Biochemist: The target is a DUF488 domain-containing protein from Alphaproteobacteria.

Its sequence is: MTKIFTIGFSGKKPEVFLEVLNAGRISCVWDIRLWRQSTYVPYYNGDNLAAVLGNRYEYHPDFSPSCDFLANYKDKKLAWSEFEQKYRELLNVRNPLQKCAVEKLNRICLLCTEKTADMCHRRLAAEYIASQIPDIEIVHL

The starting minibinder is: QTLEPQIEEAKALLREIIEAYAERDPDTAYDAQFVLELLERGDVDYLGMDRLLSVAREQLAAAQ

The predicted pose of the binder on its target:
Amino acid sequence: MTKIFTIGFSGKKPEVFLEVLNAGRISCVWDIRLWRQSTYVPYYNGDNLAAVLGNRYEYHPDFSPSCDFLANYKDKKLAWSEFEQKYRELLNVRNPLQKCAVEKLNRICLLCTEKTADMCHRRLAAEYIASQIPDIEIVHL
Amino acid sequence: QTLEPQIEEAKALLREIIEAYAERDPDTAYDAQFVLELLERGDVDYLGMDRLLSVAREQLAAAQ
């Protein structure tokens, strides 16, 4: 049974974020954010996370939403259900697991911002992986 | 101490930044939008409010 995890950093101080990852025995954080840079909240910038996590951090932009429908969703011009459909279609077109060694999936953790996974592309990305690979368990942290 | 006046000031600055940069620098507008959403849901415990206000004031001044 392969386990994959998701995490959002909202509501977590850096030390809590790291404790949650360590308690889950996460093999690698897959950062799937479209935007990994903030002048205001620098700890979670991609370069800082890469420095802290070392080889346990990877950027996976093939799983990121596209700029246009993410902007429309954030501006409330798309409902969540419309964002969901567009994101699923995007993953089907990109086929991001074709470039991925399947044996590397165990205990990866998909990273985005949101506090919970229910209205976040990280849940949809985890469900996509589970639809492509047999015997996947999803754990939202 | 109370953070509420700082939080309301930060929200106001971030709204202005989003509007000022939306067309000419969408990445700056997205950055401000992410932080505005954190503040609006009360997710402030790990934010350095003094730094946030200083950066926001500089960003808005740079738009003029």
């Amino acid at each position: 049974m392969t386990k994959i995890f998701t995490i959002g950093f909202s509501g977590k101080k850096p030390e809590v974020f790291l404790e949650v990852l360590n308690a889950g025995r996460i093999s690698c954080v897959w950062d799937i954010r479209l935007w990994r840079q903030s002048t205001y909240v620098p700890y979670y910038n991609g370069d800082n996370l890469a420095a802290v996590l070392g080889n346990r951090y990877e950027y996976h932009p093939d799983f990121s939403p596209s700029c246009d429908f993410l902007a429309n969703y954030k501006d409330k011009k798309l409902a969540w259900s419309e964002f969901e459909q567009k994101y699923r279609e995007l993953l089907n077109v990109r086929n991001p697991l074709q470039k991925c060694a399947v044996e590397k999936l165990n205990r990866i953790c998909l990273l985005c911002t949101e506090k919970t996974a229910d209205m976040c592309h990280r849940r949809l990305a985890a469900e996509y992986i589970a639809s492509q690979i047999p015997d996947i368990e999803i754990v939202h942290l | 101490q109370t953070l509420e006046p700082q939080i309301e000031e930060a929200k106001a600055l971030l709204r202005e930044i989003i509007e000022a940069y939306a067309e000419r620098d969408p990445d700056t507008a997205y950055d401000a939008q992410f932080v505005l959403e954190l503040l609006e849901r009360g997710d402030v415990d790990y934010l350095g409010m003094d730094r946030l206000l200083s950066v926001a004031r500089e960003q808005l001044a740079a738009a003029q």

Structural biologist: All structures and outcomes here come from comparing computed models, not from measurements.

Biochemist: The first trial is Y46P/A61E in the binder. What happens?

Structural biologist: The binder's loop residue Y46 lies against the target's S10, G11, K12, K13 and V41, while A61, in helix 3, has no lasting contact. Computed binding goes down, so the starting design stays. The variant cannot be placed reliably on the target. Proline probably cannot cover the surface that tyrosine does, though the two changes aren't separated.

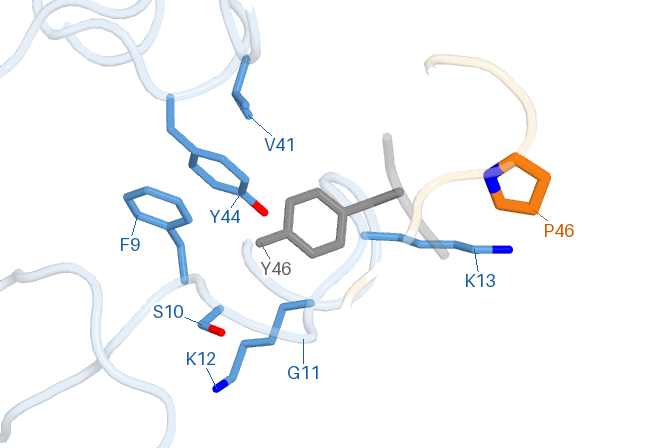
Y46P overlaid on the earlier pose near target S10 to K13 and V41, with the old side chain gray, the new one orange and target residues blue. Only one of the repeated predictions is pictured each time, with dashes for its possible hydrogen bonds; the description keeps to bonds found in a majority of the models.

Biochemist: What about D27M/V55W?

Structural biologist: D27, in the binder's helix 2, touches target W35, and V55, in helix 3, rests on target T39 and Y40. The calculation strongly disfavors the pair and gives no dependable complex. Tryptophan may be too bulky for valine's place, but the methionine could also contribute.

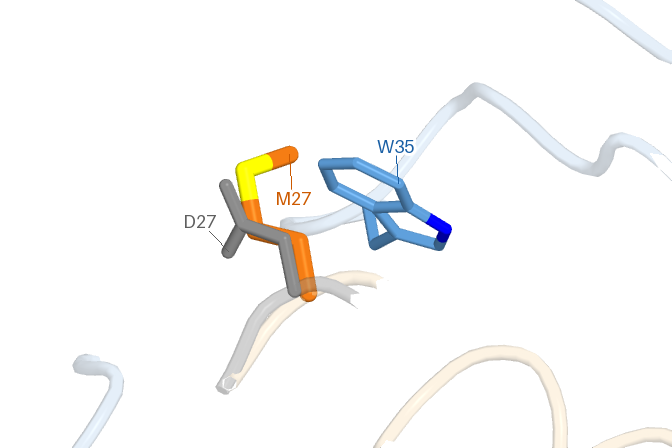
D27M overlaid on the earlier pose, beside target W35.

Biochemist: How does D31L/Q59I fare?

Structural biologist: Binder D31, in helix 2, hydrogen-bonds to target S38 and the T39 backbone, and sits against S38 and Y40. Binder Q59, in helix 3, only grazes Y40. Computed binding falls sharply, and the binder's position becomes uncertain. Leucine is close to aspartate in size but has no side-chain hydrogen bonding, which is a plausible cause.

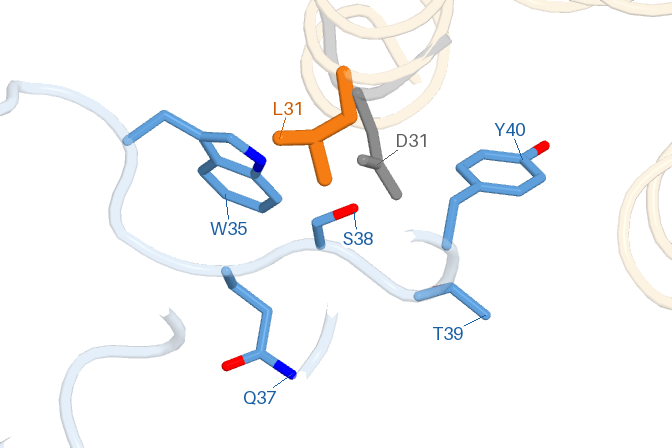
D31L overlaid on the earlier pose, near target S38, T39 and Y40.

Biochemist: And I17W/V35F?

Structural biologist: Both binder residues meet target Y40, I17 faintly from helix 1 and V35 more fully from helix 2. This variant is heavily disfavored, with no trustworthy placement. Two larger aromatic side chains may crowd the space that the target's tyrosine occupies.

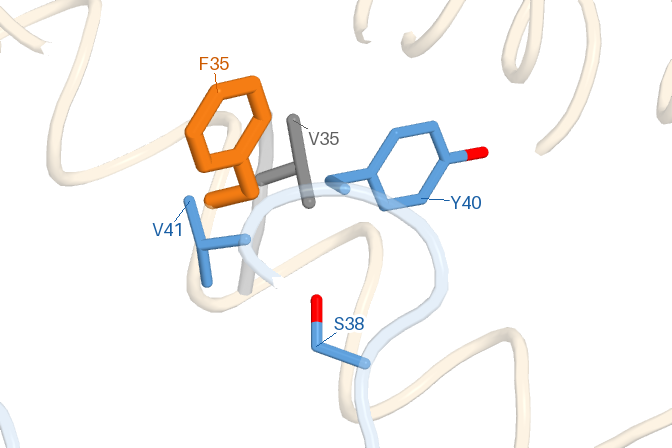
V35F with target S38, Y40 and V41.

Biochemist: What does V35Q do alone?

Structural biologist: It replaces that same valine against target Y40. Computed binding drops, so the start is still the best design so far. Again no clear arrangement emerges. Taken with the phenylalanine variant, this suggests that the position suits a side chain that is both compact and nonpolar.

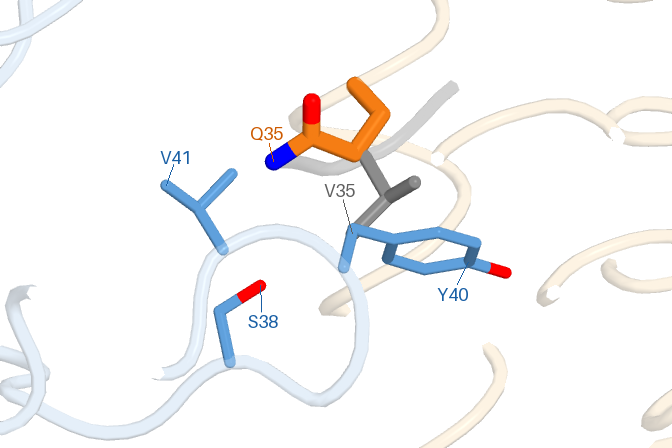
V35Q with target S38, Y40 and V41.

Biochemist: What comes of D27E/Q33R?

Structural biologist: Both are in the binder's helix 2, where D27 touches target W35 and Q33 has no consistent partner. Computed binding rises greatly, making this the best design so far, and both changes carry forward.

E27 still touches W35. R33 lies along target K74, hydrogen-bonds to its backbone and forms a salt bridge with target D75. Elsewhere, binder E23 pairs with target K77, and binder P26 meets target W35 and C67, while binder L52 loses its packing against Y40. The wider interface probably helps, but neither change can take the credit alone.

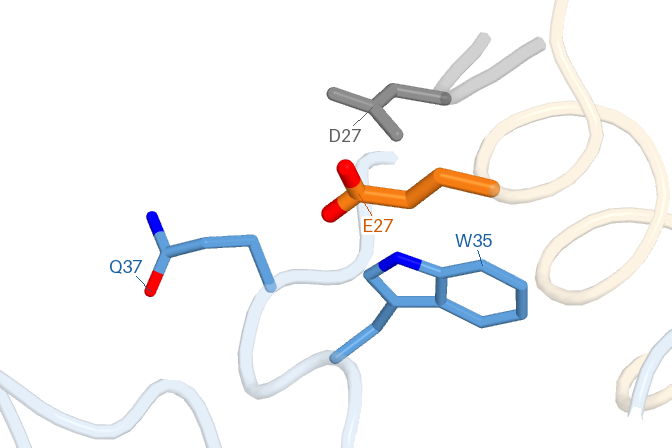
D27E beside target W35 and Q37.

Biochemist: On that background, how does P26M/L38Y do?

Structural biologist: In the binder's helix 2, P26 rests on target W35 and C67, and L38 on target S10. The calculation disfavors the pair. M26 keeps its partners and adds target A71, and Y38 adds target G11, but binder D43 loses G11. The contacts don't clearly explain the decline, though they show that reaching more target residues need not help.

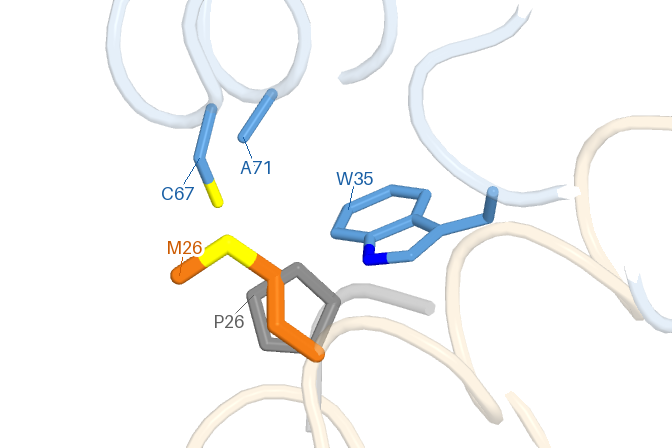
P26M with target W35, C67 and A71.

Biochemist: What about A22L/D31G?

Structural biologist: Binder A22, in helix 1, just brushes target D75, while D31 makes its hydrogen bonds to target S38 and T39. Computed binding goes far down, leaving no reliable model of the complex. Glycine removes those side-chain bonds and tends to loosen helices. Both replacements of D31 point to its importance, although each comes with a second change.

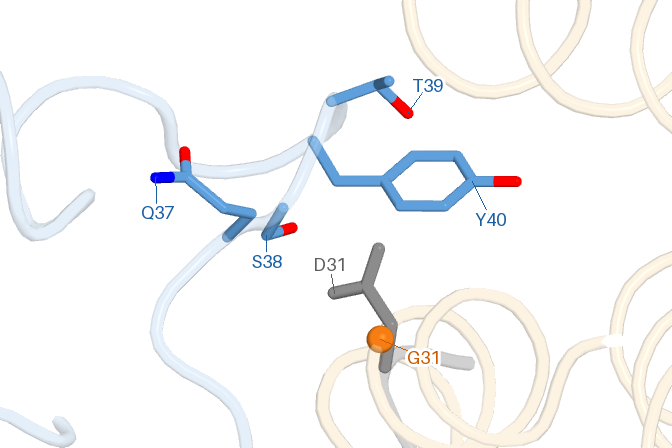
D31G near target Q37, S38, T39 and Y40.

Biochemist: And L38D by itself?

Structural biologist: The binder's leucine sits against target S10, a small polar residue. The change is strongly favored by the calculation and joins the best design so far. D38 now hydrogen-bonds to S10, while binder R41 gives up its own bond there. Binder F34 trades S10 for target S38, binder Y46 gains contact with S10, and binder D43 with target K115. A short hydrogen-bond acceptor seems to suit the serine better than leucine or bulky tyrosine does.

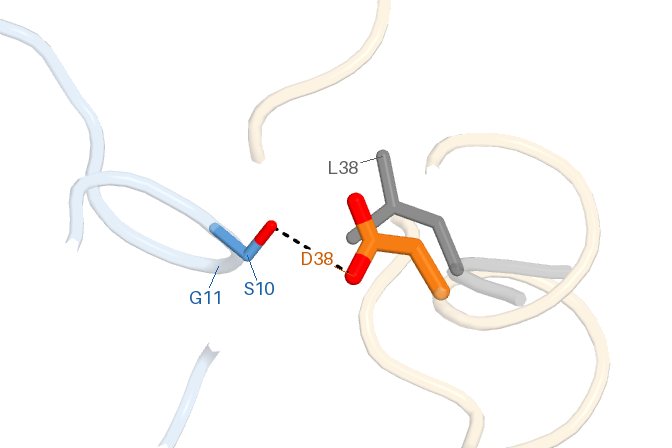
L38D beside target S10 and G11.

Biochemist: How does Y30F/R41N compare?

Structural biologist: From the binder's helix 2, Y30 contacts target W35 and K74 and hydrogen-bonds to T113, while R41 lies against target K115, another positive residue. Computed binding is about level, so neither change is kept. F30 retains W35 and K74 and adds target L70, but lacks the hydroxyl for T113. N41 has no stable contact, and binder D43 loses target G11. Relief of charge repulsion might offset the losses.

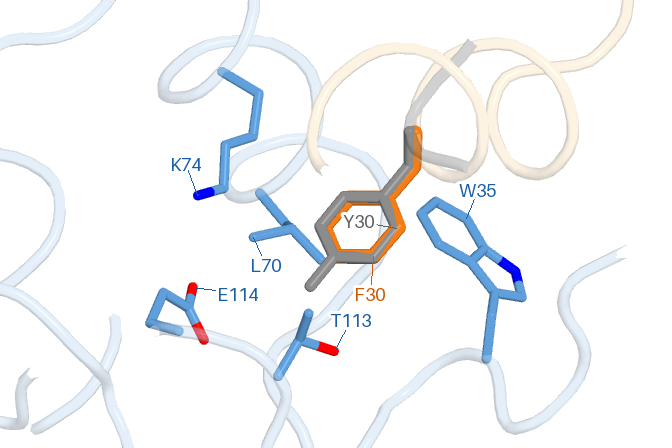
Y30F among target W35, L70, K74 and T113.

Biochemist: What happens with P26A/F34M?

Structural biologist: Binder P26 touches target W35 and C67, and F34, also in helix 2, nestles among target F9, S38, V41 and T113. The calculation shows no real preference, and the pair is left behind. A26 keeps only W35, and M34 touches target T113 and E114. Binder E37 gains a salt bridge to K74 and binder R41 a hydrogen bond to S10, while other contacts go, including binder Y30's bond to T113. The gains and losses may roughly cancel.

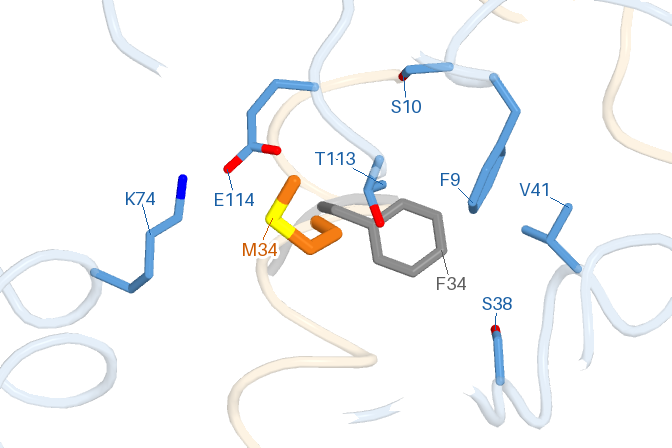
F34M among target F9, S38, V41, T113 and E114.

Biochemist: And G48P?

Structural biologist: G48 is in a binder loop and has no regular contact with the target. Computed binding hardly moves, so glycine stays. The proline does reach target Y43. The loop apparently tolerates a stiffer residue without gaining much from that contact.

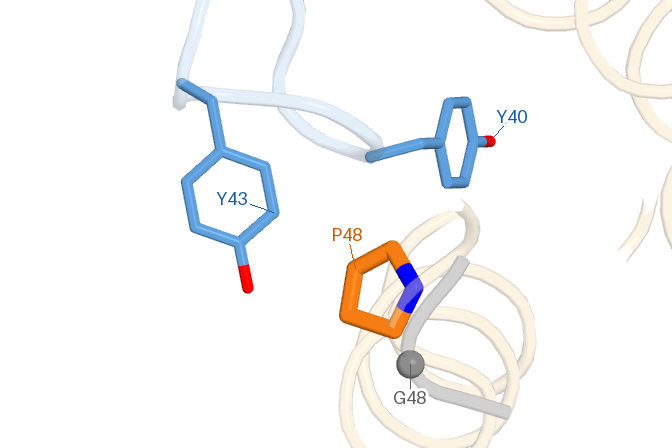
G48P near target Y40 and Y43.

Biochemist: What does R33E/D45W do?

Structural biologist: Binder R33 engages target K74 and D75, and D45, in a binder loop, only skims target K13. Computed binding drops steeply. E33 still touches K74 but loses the backbone hydrogen bond and the salt bridge, while W45 spreads over target G11, K12 and K13. The lost bonds could matter, or tryptophan could disturb the loop, and this trial can't tell those apart.

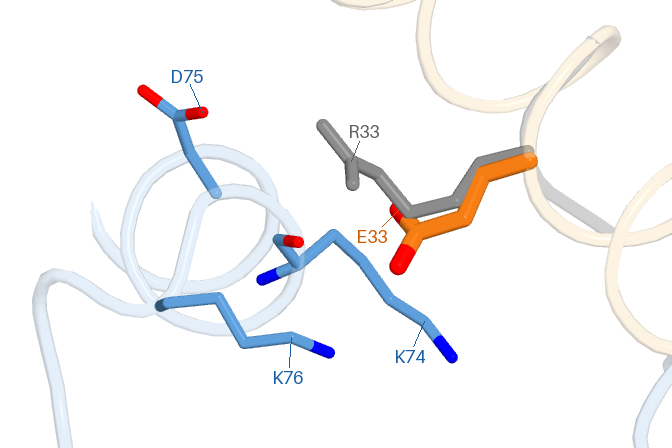
R33E beside target K74, D75 and K76.

Biochemist: How about D43P/Y46W?

Structural biologist: In the binder's loop, D43 touches target G11 and forms a salt bridge with K115, and Y46 covers target S10 through K13 and V41. The pair is disfavored by the calculation. P43 has no lasting contact, and W46 gains target F9 but gives up K13. Binder R41 also leaves K115, although binder E37 pairs with target K74. Losing the hold on K115 is a possible cause, as is a poorer fit of the larger ring.

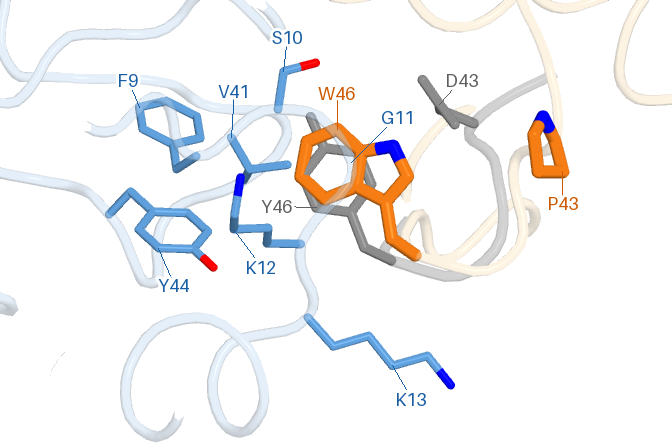
Y46W and D43P near target F9 to K13, V41 and Y44.

Biochemist: What comes of P5E/L52I?

Structural biologist: Binder P5, in helix 1, has no persistent target contact, and L52, in helix 3, by now only brushes target Y40. Computed binding goes up, and both changes enter the best design so far. I52 settles against Y40, E5 remains without a partner, and binder Y46 loses target V41. Isoleucine's different branching may fit the target's ring better, though an indirect effect of E5 on its helix can't be excluded.

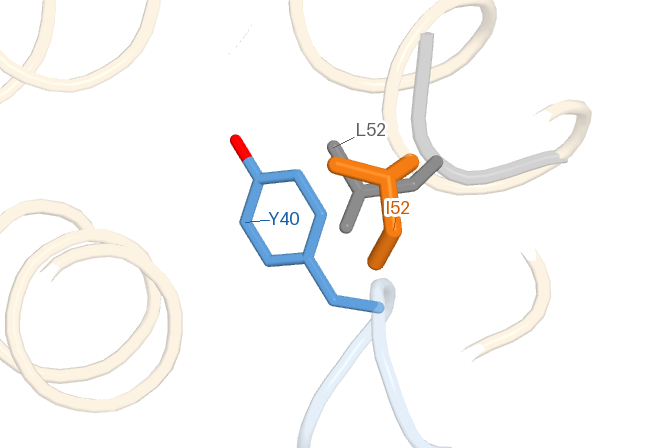
L52I beside target Y40.

Biochemist: And E27F/R33E?

Structural biologist: Binder E27 rests on target W35, and R33 still bonds to target K74 and D75. Computed binding is essentially unchanged, so the pair isn't adopted. F27 touches both W35 and target Q37, while E33 keeps only its packing against K74. Binder D43 loses packing with target K115, and binder V55 with target T39. Either the aromatic contact compensates for losing arginine, or R33 matters less than its bonds suggest and D45W accounts for much of the earlier drop.

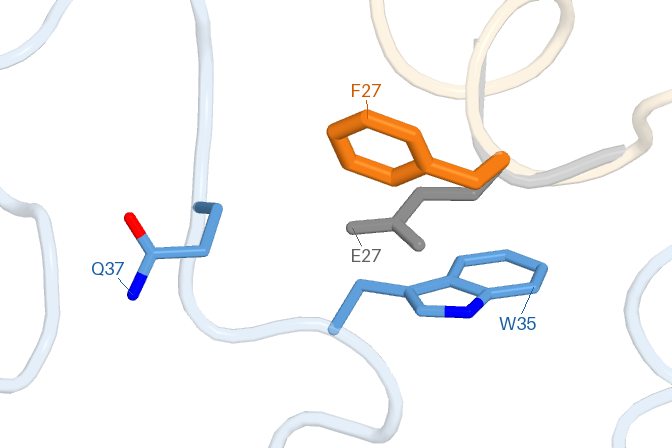
E27F beside target W35 and Q37.

Biochemist: Which design comes out best overall?

Structural biologist: The one carrying P5E/D27E/Q33R/L38D/L52I. Its computed binding is far above that of the start, and its interface is predicted with confidence.

Its sequence is: QTLEEQIEEAKALLREIIEAYAERDPETAYDARFVLEDLERGDVDYLGMDRILSVAREQLAAAQ

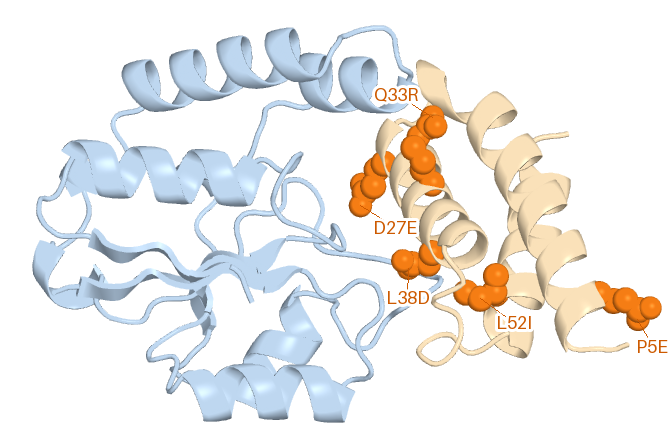
The whole final complex, with the target pale blue, the binder pale orange and the side chains that differ from the start as orange spheres.

Biochemist: So what does this target want from a binder?

Structural biologist: The predictions favor an interface built around the binder's helix 2, with short hydrogen-bond acceptors facing polar target loops. D38 against target S10 has the clearest support, because that change is made alone. D31 against target S38 and T39 also looks important.

Around target Y40, they favor modest aliphatic side chains, supplied by binder L14, V35, I52 and V55. In the binder's loop, they favor keeping tyrosine at 46 across target S10 to K13, and aspartate at 43 by target K115. Binder E27 on target W35 and R33 by target K74 and D75 are favored together, though phenylalanine and glutamate there do about as well. Binder positions 30 and 34 carry large side chains but appear to have some latitude.

The predictions argue against glutamine at binder position 35 and, from paired changes only, against bulky aromatics around target Y40, replacing binder D31, or putting proline at 43 or 46. They favor side chains matched to the local shape and polarity over larger ones that merely touch more of the target.